The target is the GST C-terminal domain of probable maleylacetoacetate isomerase 2 from Drosophila melanogaster.

Target sequence: DVHKRAKVREIVEIICSGIQPLQNLIVLIHVGEEKKKEWAQHWITRGFRAVEKALSTSAGKYCVGDEISMADCCLVPQVFNARRFHVDLRPYPIILRIDRELESNPAFRAAHPSNQPDCPP

Starting minibinder: MDYEKFVKEFTKFAKEEGFESDERLEKLFETAKQVVEGLQDIESDEELIDFIKDFLKQAKKFFN

The predicted pose of the binder on its target:
Amino acid sequence: DVHKRAKVREIVEIICSGIQPLQNLIVLIHVGEEKKKEWAQHWITRGFRAVEKALSTSAGKYCVGDEISMADCCLVPQVFNARRFHVDLRPYPIILRIDRELESNPAFRAAHPSNQPDCPP
Amino acid sequence: MDYEKFVKEFTKFAKEEGFESDERLEKLFETAKQVVEGLQDIESDEELIDFIKDFLKQAKKFFN
Repeated sequence: DVHKRAKVREIVEIICSGIQPLQNLIVLIHVGEEKKKEWAQHWITRGFRAVEKALSTSAGKYCVGDEISMADCCLVPQVFNARRFHVDLRPYPIILRIDRELESNPAFRAAHPSNQPDCPP
Repeated sequence: MDYEKFVKEFTKFAKEEGFESDERLEKLFETAKQVVEGLQDIESDEELIDFIKDFLKQAKKFFN
């Protein structure tokens, strides 16, 4: 489905192009841990605002409708990272619901045994 | 994206925030470029400028 593939790509690009490069810049520039946290919080918050907006039109059981996609594979590690940096996730109820749904999904966990913060494609 | 516009605005705000001679400028530029190239929701000059200003302001705050 062309429309669903476009929605998946949009969400993946927000996370992988719009959050991760900004989040990762602080690895290359030595800053203190508290400033690293504040930097990551700013960019994760900005990115999750965009992800939540996209999900408001795309989401079903998962990020795009009722089938697990690459968007879900990118979302879960990014939520883990958000928690690691103490981002307040309460403004993002759709993100939280999907994260919870995927964490409890045995098929997802079996299919993606390395669900780590940097979800490899 | 409009690369010429991006370079113009990035250079302008980098100077305003004091990064013109900063050794980290190239890394900052490449990171901002990567983000703008990847994001579908930066579609207007206004959104581009808002991102660049926020990025460099945050960089000044944390790298100063």

Every structure here is predicted, and every binding outcome is inferred from those structures, not measured.

The first design makes the edit Q40T in a binder loop, where the glutamine hydrogen-bonds to target E13. Against the starting sequence, our initial reference, predicted binding is about a tie, so Q40 stays. The shorter threonine hardly reaches E13, which suggests that this hydrogen bond contributes little.

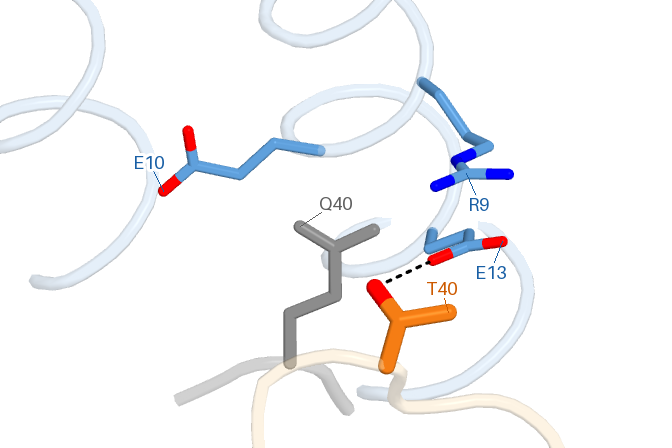
Q40T near target R9, E10 and E13, with the old side chain gray, the new one orange and target residues blue. Here and below, any dashes link polar atoms that lie close in one sampled model; the description keeps to bonds found in a majority of the models.

L39E changes a helix 2 leucine that rests against target G18. Set against the reference, the variant is essentially indistinguishable in modelled binding and is not kept. The glutamate forms a salt bridge with target R46, perhaps just repaying the lost nonpolar contact.

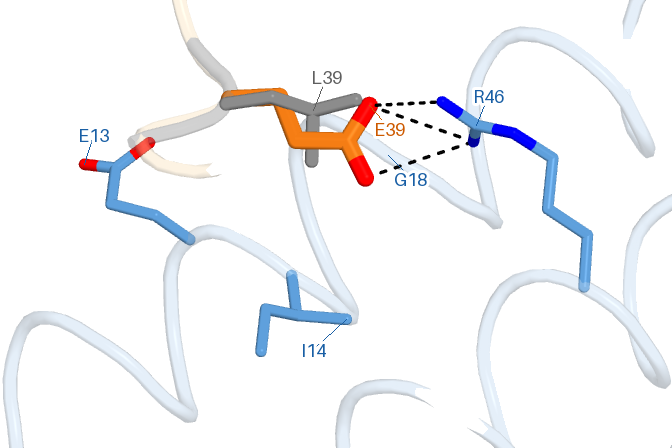
L39E with target E13, I14, G18 and R46.

F62L replaces a helix 3 phenylalanine lying against target K35, E38 and W39. With this edit, predicted affinity rises sharply, and the design becomes the reference. Leucine keeps K35 and W39 and trades E38 for target I26 and V31. A smaller, branched side chain probably fits this hydrophobic corner better, even though binder F51 loses target L22, and binder F55 and F63 lose target L25.

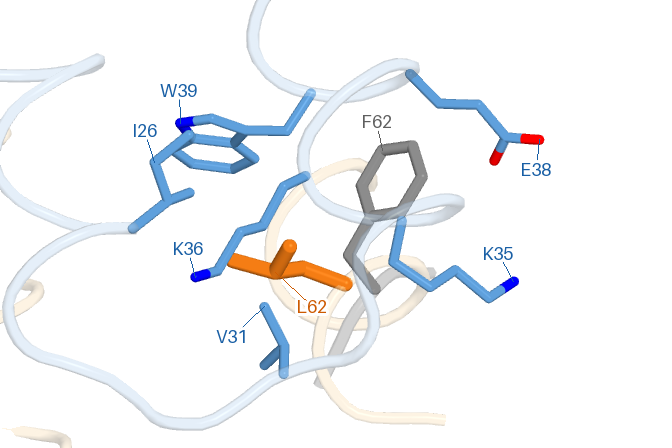
F62L among target I26, V31, K35, E38 and W39.

Next door, F63T removes a ring that contacts target I29 and V31. In predicted binding, the advantage goes to the reference. Threonine only grazes target K35, and binder L62 loses target I26. A new backbone hydrogen bond from binder N64 to K35 apparently cannot replace the hydrophobic cover.

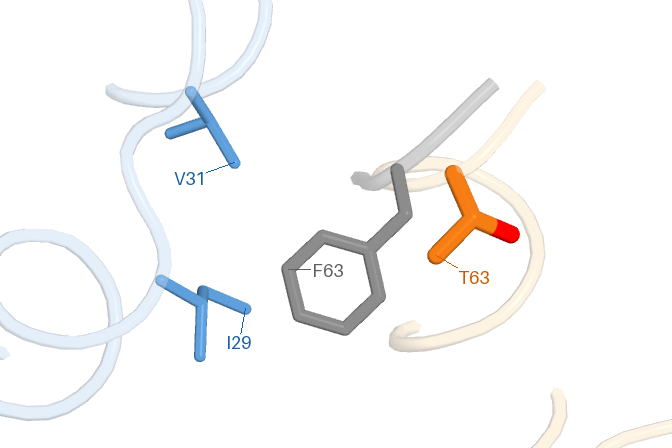
F63T beside target I29 and V31.

G38H adds a side chain in helix 2, where glycine just brushes target E13 and S17. Its computed binding is inferior to that of the reference. Histidine makes fuller contact with both residues, but binder V35 loses target P21, so the bulk may disturb how the helix sits.

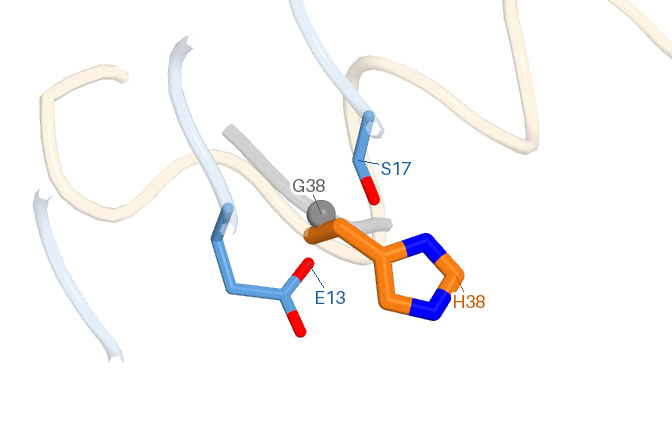
G38H opposite target E13 and S17.

Q58E puts a charge on a helix 3 position nestled against target W39, H42 and W43. Affinity is expected to fall, so Q58 stays. Glutamate touches the same residues, and contacts alone do not explain the loss; partly burying a carboxylate among aromatic rings may be the cost.

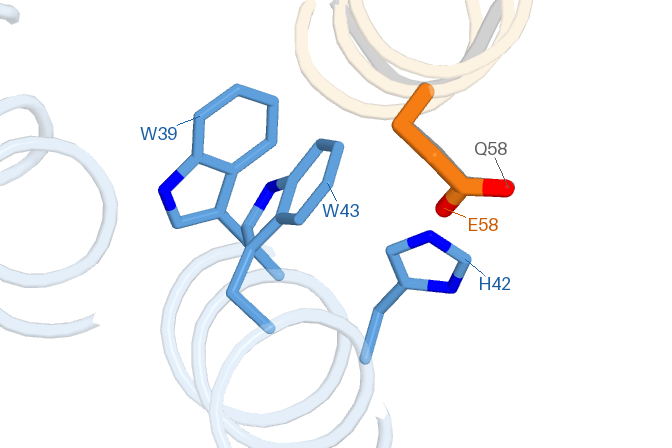
Q58E with target W39, H42 and W43.

D54V replaces the helix 3 aspartate that hydrogen-bonds to target H42 and lies against both it and W43. The binding prediction favors the reference by a wide margin. Valine retains only W43 and has no side-chain acceptor, which points to the polar link with H42 as important.

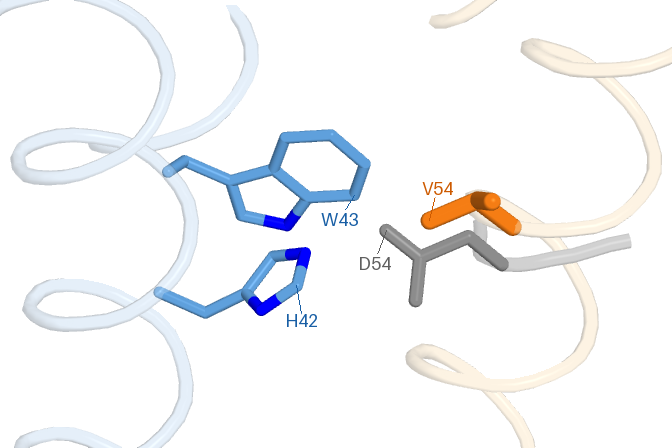
D54V beside target H42 and W43.

F63E swaps the ring on target I29 and V31 for an acid. Compared with the reference, modelled binding is weaker. The glutamate finds no lasting partner, presumably because a charge is ill suited to this aliphatic patch, although binder N64 again gains its backbone bond to target K35.

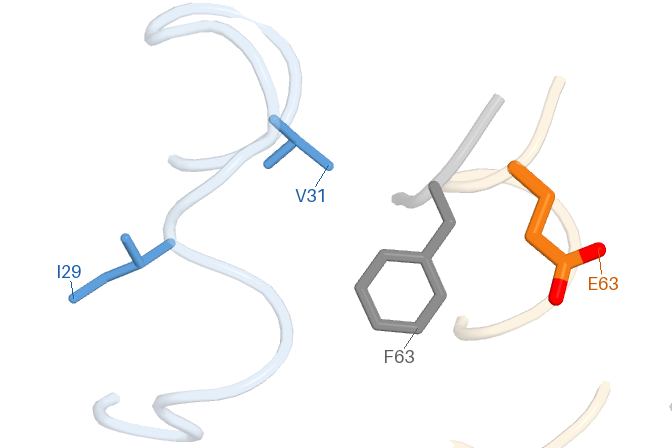
F63E near target I29 and V31.

I49V trims a helix 3 residue that has no persistent contact with the target. Predicted affinity stays roughly put, and the reference stands. Valine makes no such contact either, and the binder seems to tolerate the missing methyl group.

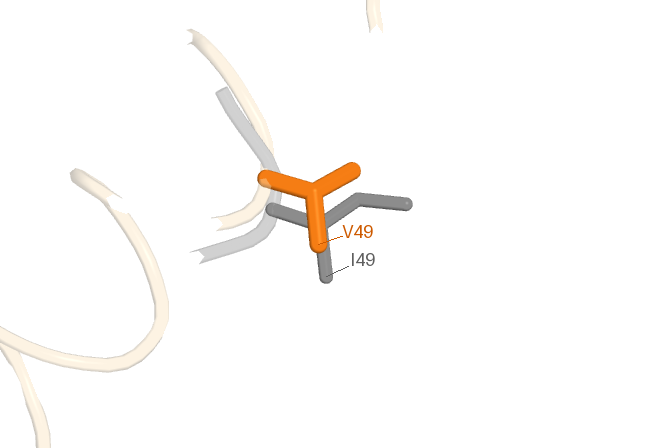
I49V, with no target residue near enough to draw.

A59L enlarges a helix 3 alanine that only skims target W39. The reference has the advantage in computed binding. Leucine does engage W39, but binder F63 loses target V31 and binder V35 loses target P21, as though the larger side chain props the surfaces apart.

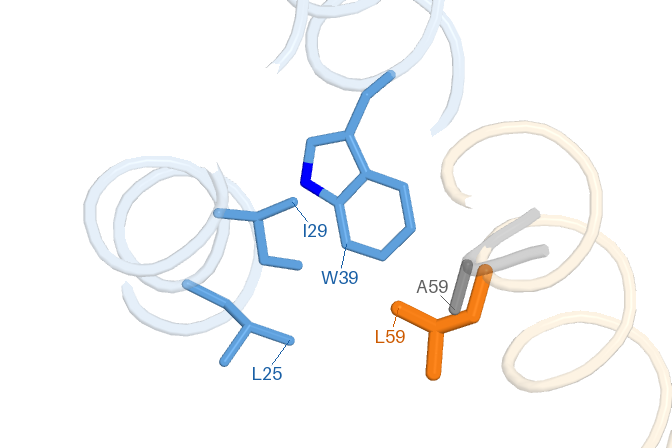
A59L with target L25, I29 and W39.

K27M alters a helix 2 lysine that, in the reference, makes only glancing contact with target L25 and L28. The variant's predicted binding is superior, and it becomes the reference, now carrying K27M/F62L. Methionine settles on target L25 and I29, where an uncharged, flexible chain is plausibly a better match. Binder F51 also regains target L22, while binder L62 exchanges target I26 for I29.

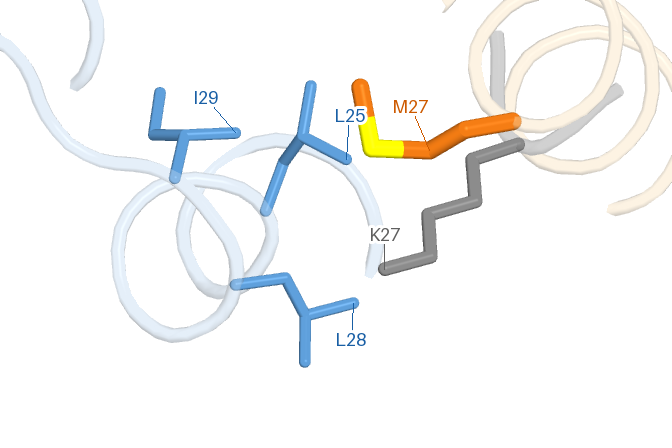
K27M against target L25, L28 and I29.

F63Y adds a hydroxyl to the ring touching target I29 and V31. Affinity is predicted to decrease, and the edit is dropped. Tyrosine holds I29 but not V31, and binder F51 loses target L22. Taken with threonine and glutamate, this suggests that the site disfavors polarity even on an aromatic ring.

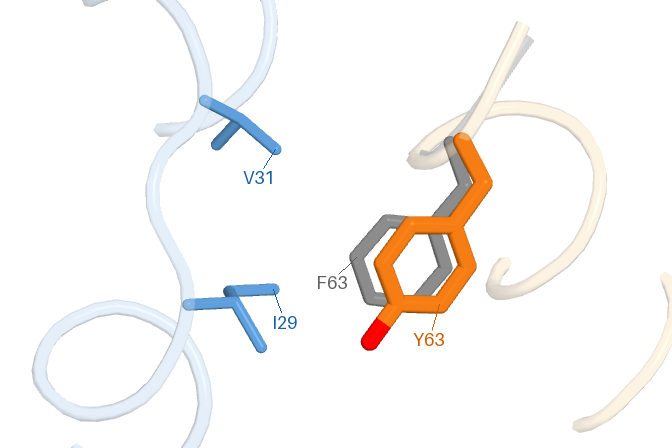
F63Y beside target I29 and V31.

A59L is now made with M27 present, again replacing an alanine in light contact with target W39. Set against this reference, its modelled binding is inferior. Leucine leans on W39 and binder M27 gains target L28, but binder L62 loses target I29. In both backgrounds, extra bulk here seems to unsettle neighboring contacts.

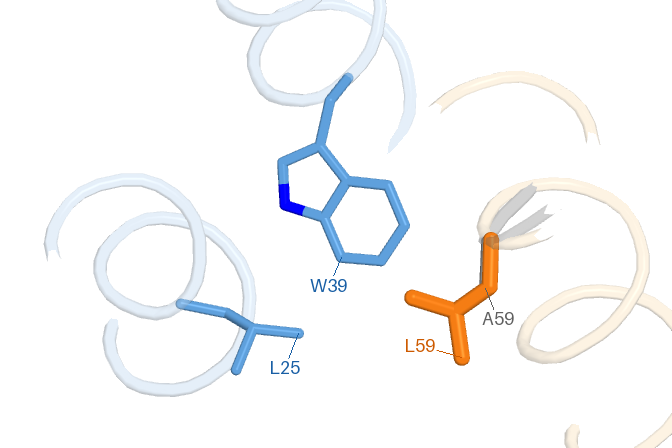
A59L near target L25 and W39.

G38L puts a hydrophobic side chain where glycine passes close to target E13 and S17. Predicted binding comes out in favor of the reference. Leucine meets S17, while binder D54 slips off target W43. Since histidine also loses here, size is a likelier problem than polarity.

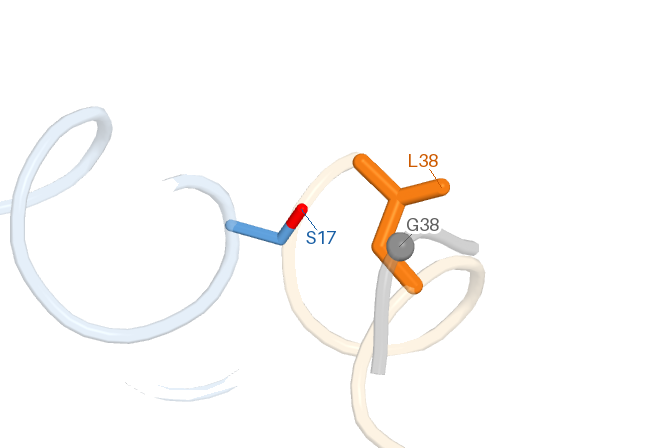
G38L opposite target S17.

V35S exchanges a helix 2 valine resting on target L22 for a small polar residue. Expected affinity increases, and the edit joins the reference. Serine keeps L22, contacts target G18 and hydrogen-bonds to its backbone. Binder T31 gains target P21 and L22, and binder Q40 bonds to the backbone of target E10, though binder D54 loses target W43. The small hydroxyl side chain probably lets the helix sit closer and anchors it there.

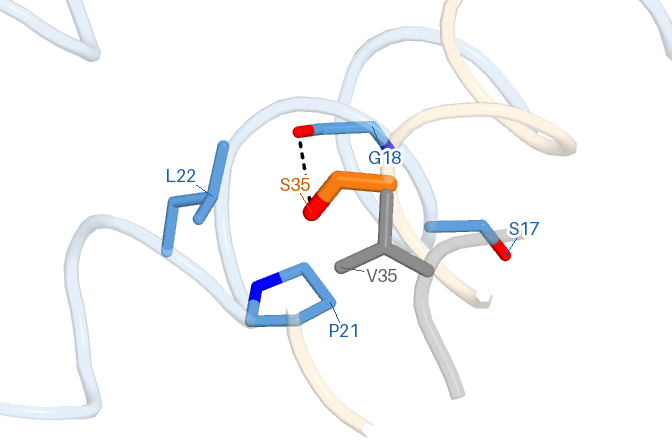
V35S among target S17, G18, P21 and L22.

G38A adds just a methyl to the glycine, which now skirts target E13, I14, S17 and G18. The computed binding advantage lies with the reference. Alanine touches S17, but binder S35 loses its packing against G18, and binder T31 loses target P21 and L25. Even this side chain appears too large for the close approach.

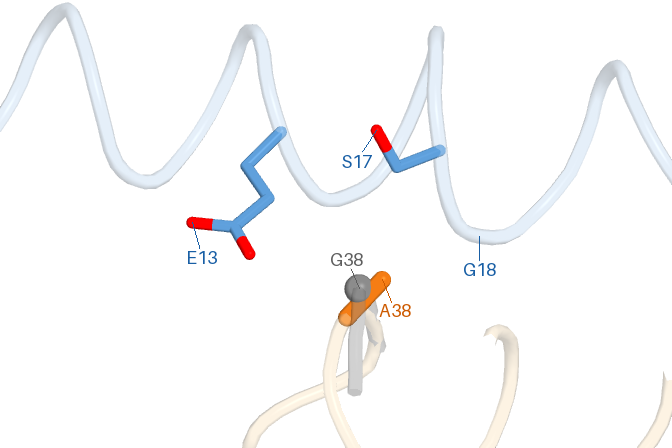
G38A with target E13, S17 and G18.

I49T makes a polar residue of the isoleucine that has no regular target partner. Variant and reference are about level in predicted binding, so I49 stays. Threonine also stays off the target; binder F51 and D54 lose packing against target L22 and H42, respectively, at no evident cost.

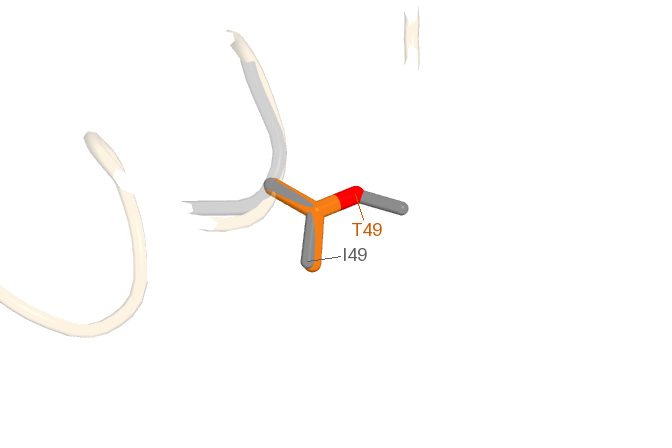
I49T, with no target residue within drawing distance.

K57E reverses the charge of a helix 3 lysine with no sustained target contact. Modelled affinity hardly moves, and the edit is not carried forward. The glutamate is likewise unengaged, so the position probably faces solvent.

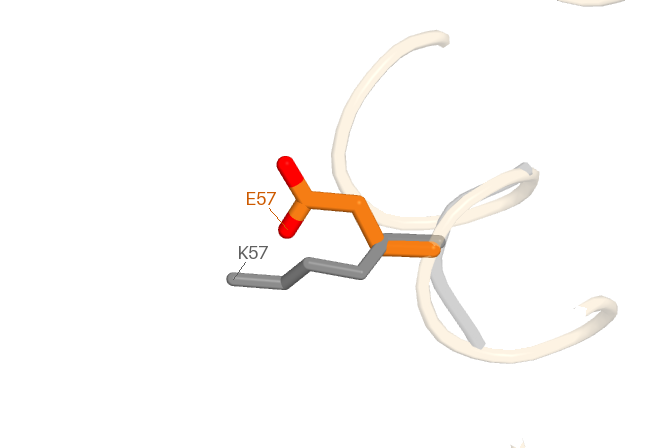
K57E, with no target residue close enough to show.

D54V is made in the current reference, where the aspartate touches and hydrogen-bonds to target H42. In predicted binding, the reference wins by a long way. Valine contacts both H42 and target W43, yet cannot supply the hydrogen bond. The large loss in both backgrounds argues that nonpolar contact is no substitute for it.

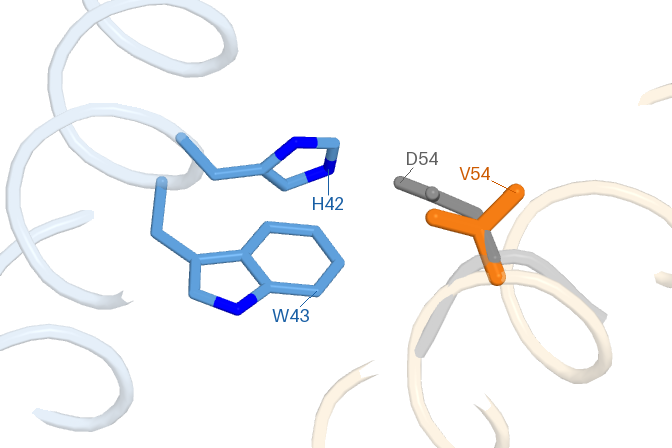
D54V with target H42 and W43.

The best design overall is K27M/V35S/F62L, with a confidently modelled interface and predicted binding far better than at the start.

Final sequence: MDYEKFVKEFTKFAKEEGFESDERLEMLFETAKQSVEGLQDIESDEELIDFIKDFLKQAKKLFN

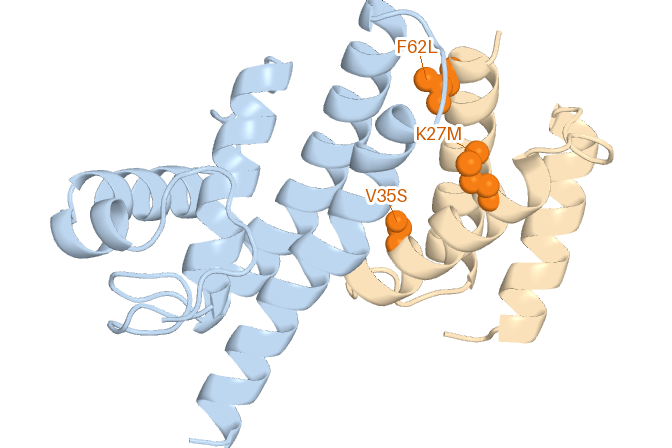
The final complex, with the target pale blue, the binder pale orange and the side chains of K27M/V35S/F62L as orange spheres.

The predictions favor a binder that covers this target's hydrophobic surface with two helices and adds well-placed hydrogen bonds. On binder helix 3, F51 and F55 cover target L22 and W43, and neutral Q58 is preferred to glutamate against target W39, H42 and W43. Binder position 62 does much better with leucine than phenylalanine, whereas 63 prefers phenylalanine to every more polar residue tried. Binder D54, with its hydrogen bond to target H42, is the residue to guard most carefully.

On helix 2, the models favor methionine at 27 against target L25 and I29, serine at 35 to reach the backbone of target G18, and glycine at 38, while binder T31 and Q34 rest on target P21. The edits tried at binder 39, 40, 49 and 57 make little difference. The predictions argue against a side chain at 38, more bulk at 59, an acid at 58, polarity at 63, and giving up the hydrogen bond at 54.